An arginine projecting from a helix of the alphaproteobacterial cell division protein ZapA marked the site of this study. A designed antibody Fv reached it with both variable domains, VH and VL. All structures were computer models, and every effect on binding was predicted from them rather than measured.

Target sequence: MAQVTVTINERSYQVVCDDGQEAHLSRLGTYVDKRADELVAAVGKVDDARLLVMVSLLLADELSDAYAELDAARAADEGVAAMMSAEESLSANMEDLAIRIENIAERLEQA

Starting Fv: VH: QVQLQESGPGLVKPSETLSLTCTVSGFSGSKDWWHWVRQAPGKGLEWLGVINYDGKTFYNTPFTSRLTISVDTSKNQFSLKLSSVTAADTAVYYCARDEKTYFDHWGQGTLVTVSS VL: EIVLTQSPDFQSVTPKEKVTITCRASQSVLIFLHWYQQKPDQSPKLLIKHATSLASGIPSRFSGSGSGTDFTLTINSLEAEDAATYYCQQTLSNPLTFGQGTKLEIK

Numbering runs sequentially along each chain, and binder residues carry the label VH or VL. The arginine, ZapA Arg27, formed a salt bridge with VH Asp98 and a hydrogen bond with the backbone of VL Thr91, while VH Trp33 lay across ZapA Ser26, Arg27 and Thr30. Each trial was made from the best design so far, called the baseline, and compared with it.

In trial 1, VH F58W + VL L92K, the predicted interaction was greatly weakened. VH Phe58 had rested on ZapA Glu22, Ala23 and Ser26, and VL Leu92 on ZapA Gln21 and His24. The variant could not be placed reliably, so the larger ring, the new charge or both might have been responsible.

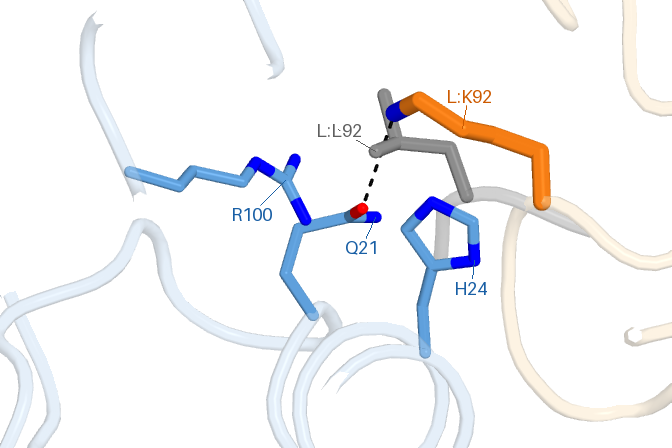
VL L92K beside ZapA Gln21, His24 and Arg100, with the old side chain gray, the new one orange and target residues blue. Throughout, dashed lines are the polar contacts of just the one model drawn; the discussion ignores those that don't recur across predictions.

For trial 2, VH F58K + VL T52L, affinity was estimated to be far below the baseline's. One swap exchanged an aromatic face for a flexible, charged chain, and the other enlarged a residue touching ZapA Ala86 and Ser89. No dependable binding geometry emerged, and their effects could not be separated.

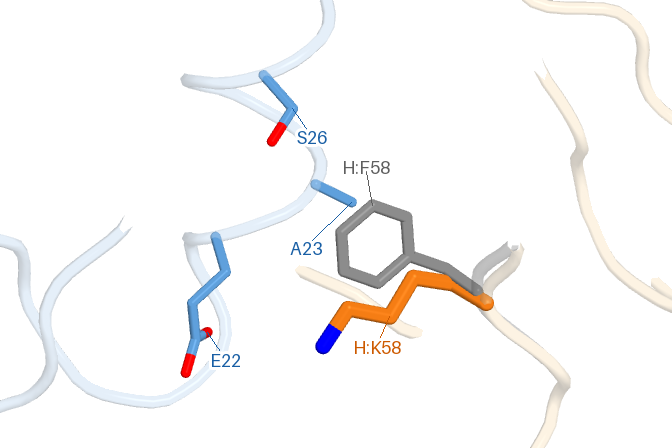
VH F58K, laid onto the earlier design's pose, beside ZapA Glu22, Ala23 and Ser26.

Trial 3, VH K31P + VL I31V, was predicted to bind much worse. VH Lys31 had formed salt bridges with ZapA Asp33 and Asp37, which proline cannot make. Valine shortened VL Ile31, which had leaned on ZapA Ser89 and Asn93. Either loss could have mattered, although the new contacts remained uncertain.

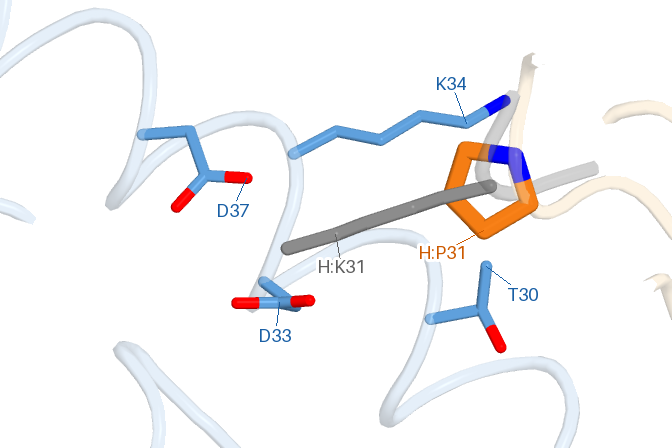
VH K31P with ZapA Thr30, Asp33, Lys34 and Asp37.

Carrying VH F58L + VL L30I in trial 4, the binder was impaired in modelled binding. VL Leu30 had only grazed ZapA Asp96, so suspicion fell on VH position 58, where leucine retained hydrophobicity but lacked the flat ring. With paired swaps and an unsettled pose, this was only an inference.

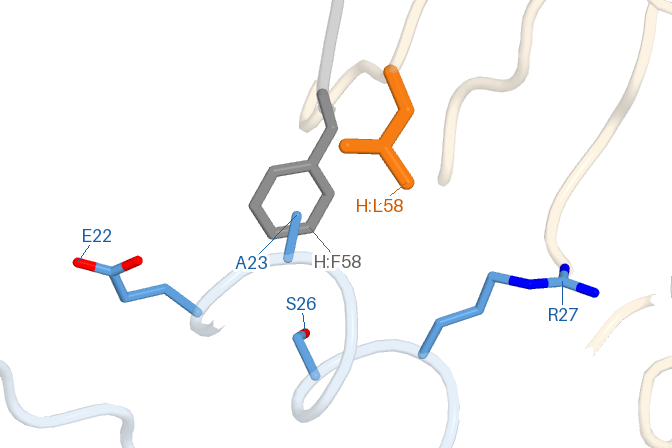
VH F58L with ZapA Glu22, Ala23, Ser26 and Arg27.

In trial 5, VH T101H, computed affinity declined sharply. The threonine, in CDR-H3, had sat against ZapA Leu28. The histidine could not be located with confidence, but its larger polar ring may have fitted poorly beside that hydrophobic residue.

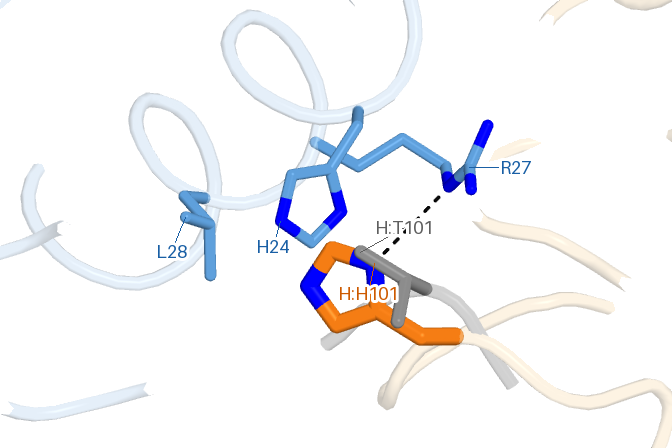
VH T101H with ZapA His24, Arg27 and Leu28.

Calculations for trial 6 indicated that VL T91Y strongly disfavored complex formation. VL Thr91 had bonded to ZapA Arg27 through its backbone, which tyrosine could in principle also do. Yet no convincing pose was found, suggesting that a bulky side chain can disturb even a backbone contact.

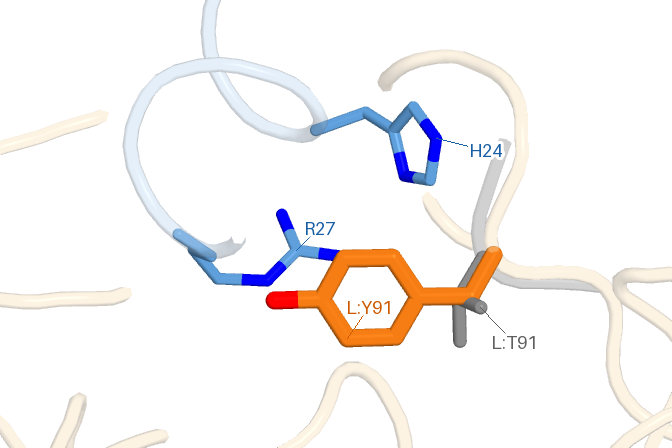
VL T91Y, laid onto the earlier design's pose, beside ZapA His24 and Arg27.

In trial 7, VL L92M, the predicted interaction was weakened. Methionine is hydrophobic like leucine, but unbranched and more flexible. Its placement was uncertain, and it may have matched the surface of ZapA Gln21 and His24 less closely.

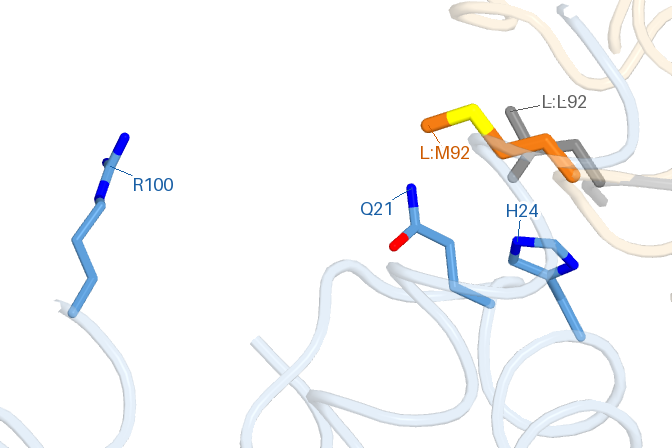
VL L92M with ZapA Gln21, His24 and Arg100.

For trial 8, VL L92H, affinity was estimated to be far lower than the baseline's. Again the complex was poorly defined. Because histidine cost more than methionine, the patch at ZapA Gln21 and His24 appeared to prefer an aliphatic partner, even though both residues are polar.

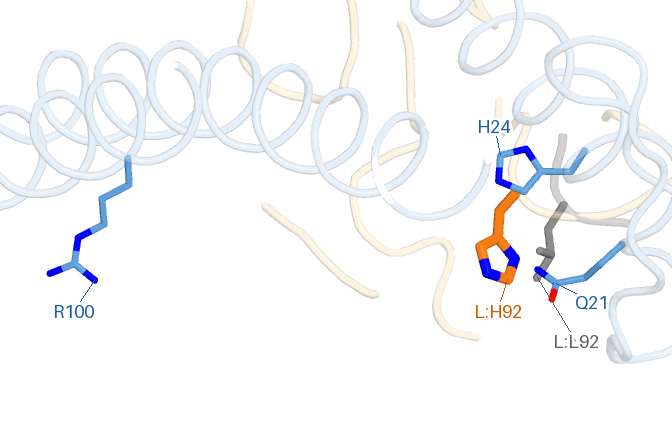
VL L92H with ZapA Gln21, His24 and Arg100.

Trial 9, VL I31N + VL S93L, was predicted to bind about as well as the baseline. VL Asn31 gave up the isoleucine's contacts with ZapA Ser89 and Asn93. Meanwhile VL Leu93 settled on ZapA Gly20 and Gln21, where serine had merely brushed the glycine, and VH Lys100 gained a hydrogen bond to ZapA Tyr31. Gains and losses may have cancelled, and the swaps were not kept.

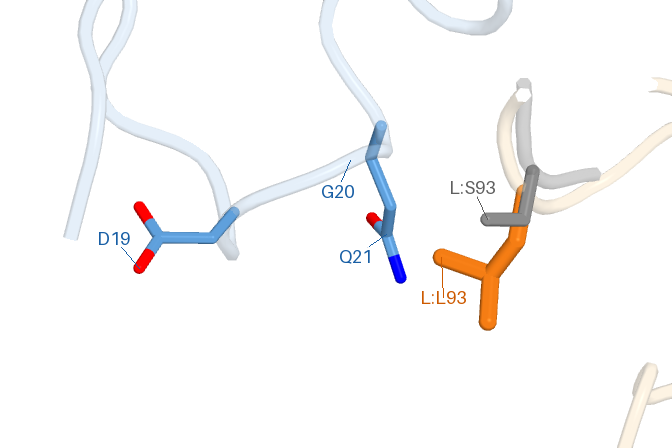
VL S93L with ZapA Asp19, Gly20 and Gln21.

Carrying VH F58W + VL F32I in trial 10, the binder was severely impaired in modelled binding. The swaps altered the aromatic contacts of VH Phe58 with the ZapA helix and of VL Phe32 with ZapA His24, leaving no trustworthy pose. Tryptophan had now accompanied two large losses, though in neither was it tested alone.

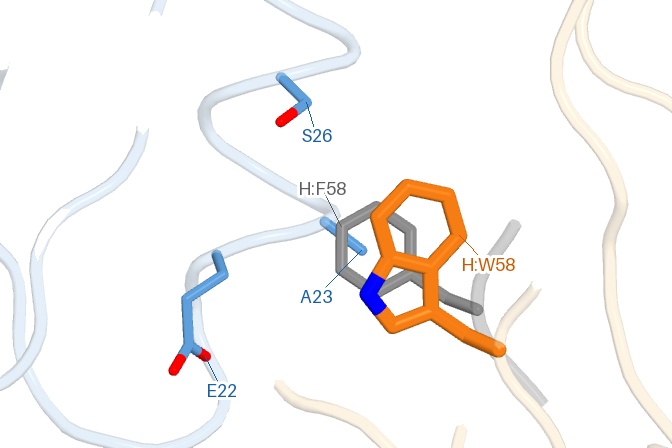
VH F58W with ZapA Glu22, Ala23 and Ser26.

In trial 11, VH T101H + VL F32Y, computed affinity fell steeply. What became of the contacts with ZapA Leu28 and His24 was unresolved. The histidine swap had been very costly by itself, so little could be learned about adding a hydroxyl to VL Phe32.

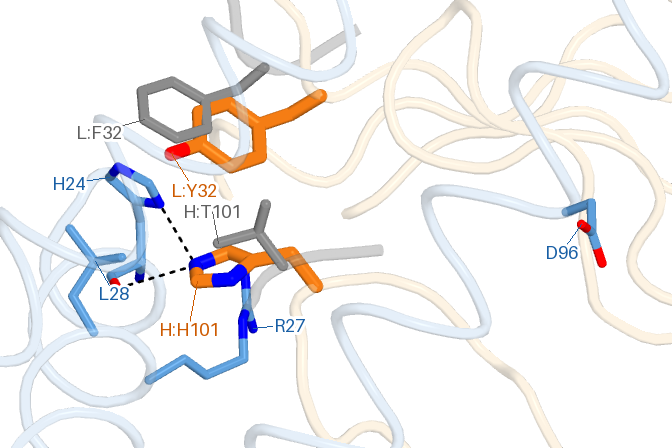
VH T101H + VL F32Y with ZapA His24, Arg27, Leu28 and Asp96.

Calculations for trial 12 indicated that VL L30N + VL T91W strongly disfavored the complex. VL Leu30 had made only marginal contact, whereas VL Thr91 adjoined ZapA Arg27. No reliable structure resulted, but crowding by tryptophan would agree with the earlier tyrosine result.

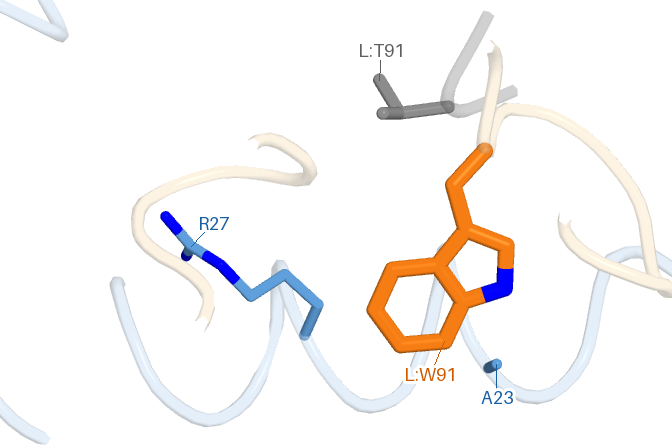
VL T91W with ZapA Ala23 and Arg27.

In trial 13, VH K100L, the predicted interaction was strengthened, and this variant replaced the starting design as the baseline. Leucine lay against ZapA Tyr31 as lysine had, while neighboring VH Thr101 lost its contact with ZapA Leu28. Leucine probably offered the aromatic ring a nonpolar surface without the cost of partly burying a charge.

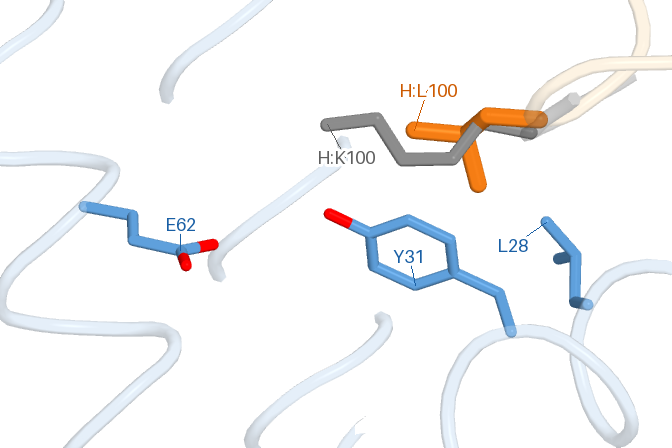
VH K100L with ZapA Leu28, Tyr31 and Glu62.

For trial 14, VL T91Q + VL L92G, estimated affinity was far below that of the new baseline. Glutamine lengthened the side chain beside ZapA Arg27, and glycine removed the one covering ZapA Gln21 and His24. The binding mode was uncertain, but both positions had already proved sensitive to single swaps.

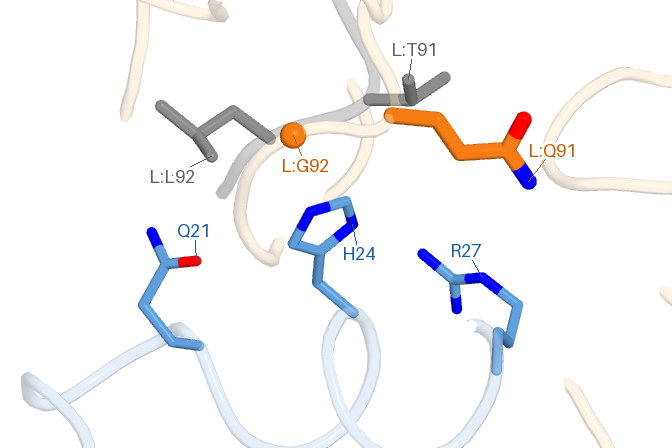
VL T91Q + VL L92G with ZapA Gln21, His24 and Arg27.

Trial 15, VH D54T + VL L30R, was predicted to bind better, and both swaps joined the baseline. VH position 54 made no consistent target contact before or after. VL Leu30 had lightly touched ZapA Asn93, and the arginine found no steady partner in this model. The contacts did not explain the gain.

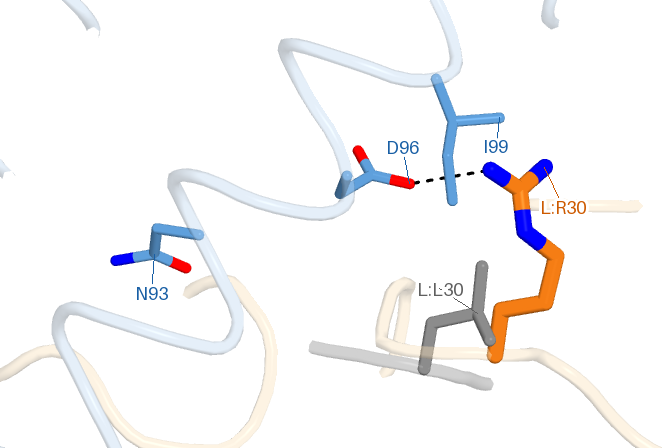
VL L30R with ZapA Asn93, Asp96 and Ile99.

Carrying VL S93Y + VL N94D in trial 16, the binder was improved in modelled binding, and both swaps were retained. Where serine had scarcely reached ZapA Gly20, VL Tyr93 covered ZapA Gly20 and Gln21 and hydrogen-bonded to the latter. VL Asp94 preserved the backbone-to-backbone hydrogen bond with ZapA Gly20, pressed against that residue and added a hydrogen bond to the backbone of ZapA Ala23. Together these gains apparently outweighed placing a negative charge near ZapA Glu22, although neither swap could be credited alone.

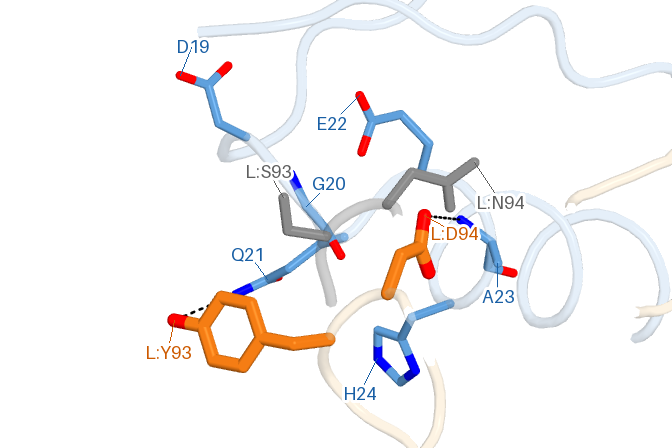
VL S93Y + VL N94D with ZapA Asp19 through His24.

The best design thus combined VH D54T + VH K100L + VL L30R + VL S93Y + VL N94D. It was predicted to bind far better than the start, with moderate confidence in the modelled interface. In this final model, VL Arg30 also formed a hydrogen bond with ZapA Asn93.

Final Fv: VH: QVQLQESGPGLVKPSETLSLTCTVSGFSGSKDWWHWVRQAPGKGLEWLGVINYTGKTFYNTPFTSRLTISVDTSKNQFSLKLSSVTAADTAVYYCARDELTYFDHWGQGTLVTVSS VL: EIVLTQSPDFQSVTPKEKVTITCRASQSVRIFLHWYQQKPDQSPKLLIKHATSLASGIPSRFSGSGSGTDFTLTINSLEAEDAATYYCQQTLYDPLTFGQGTKLEIK

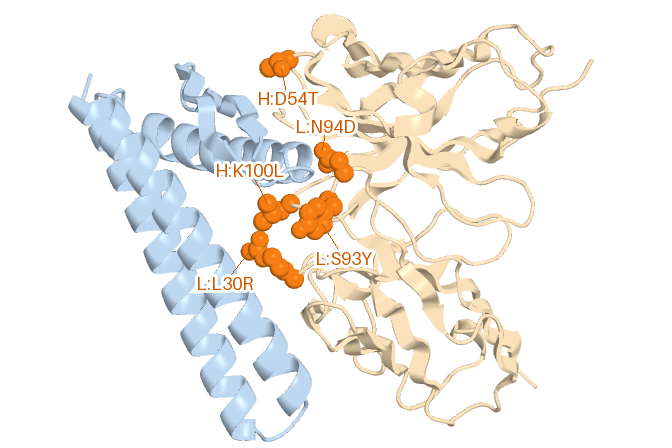
The whole final complex, with ZapA pale blue, the Fv pale orange and side chains that differ from the start as orange spheres.

Overall, the predictions favored a binder that held ZapA Arg27 with an acid at VH 98, an aromatic ring at VH 33 and the backbone of VL 91. Complementary charges lay farther along the helix, with VH Lys31 facing ZapA Asp33 and Asp37, and VH Asp32 facing ZapA Lys34. The roles of VH 32, 33 and 98 were inferred from contacts alone. Around this core, the predictions favored keeping small threonines at VL 91 and VH 101, leucine at VL 92 and, on the weaker evidence of paired swaps, phenylalanines at VH 58 and VL 32.

The interpretable gains came from a nonpolar leucine at VH 100 against ZapA Tyr31, and from the tyrosine and aspartate pair at VL 93 and 94, which added packing and hydrogen bonds near the start of the helix. The predictions argued against large rings at VL 91 or VH 101, against flexible, polar or missing side chains at VL 92, and against combinations that sacrificed either phenylalanine or the charge of VH Lys31.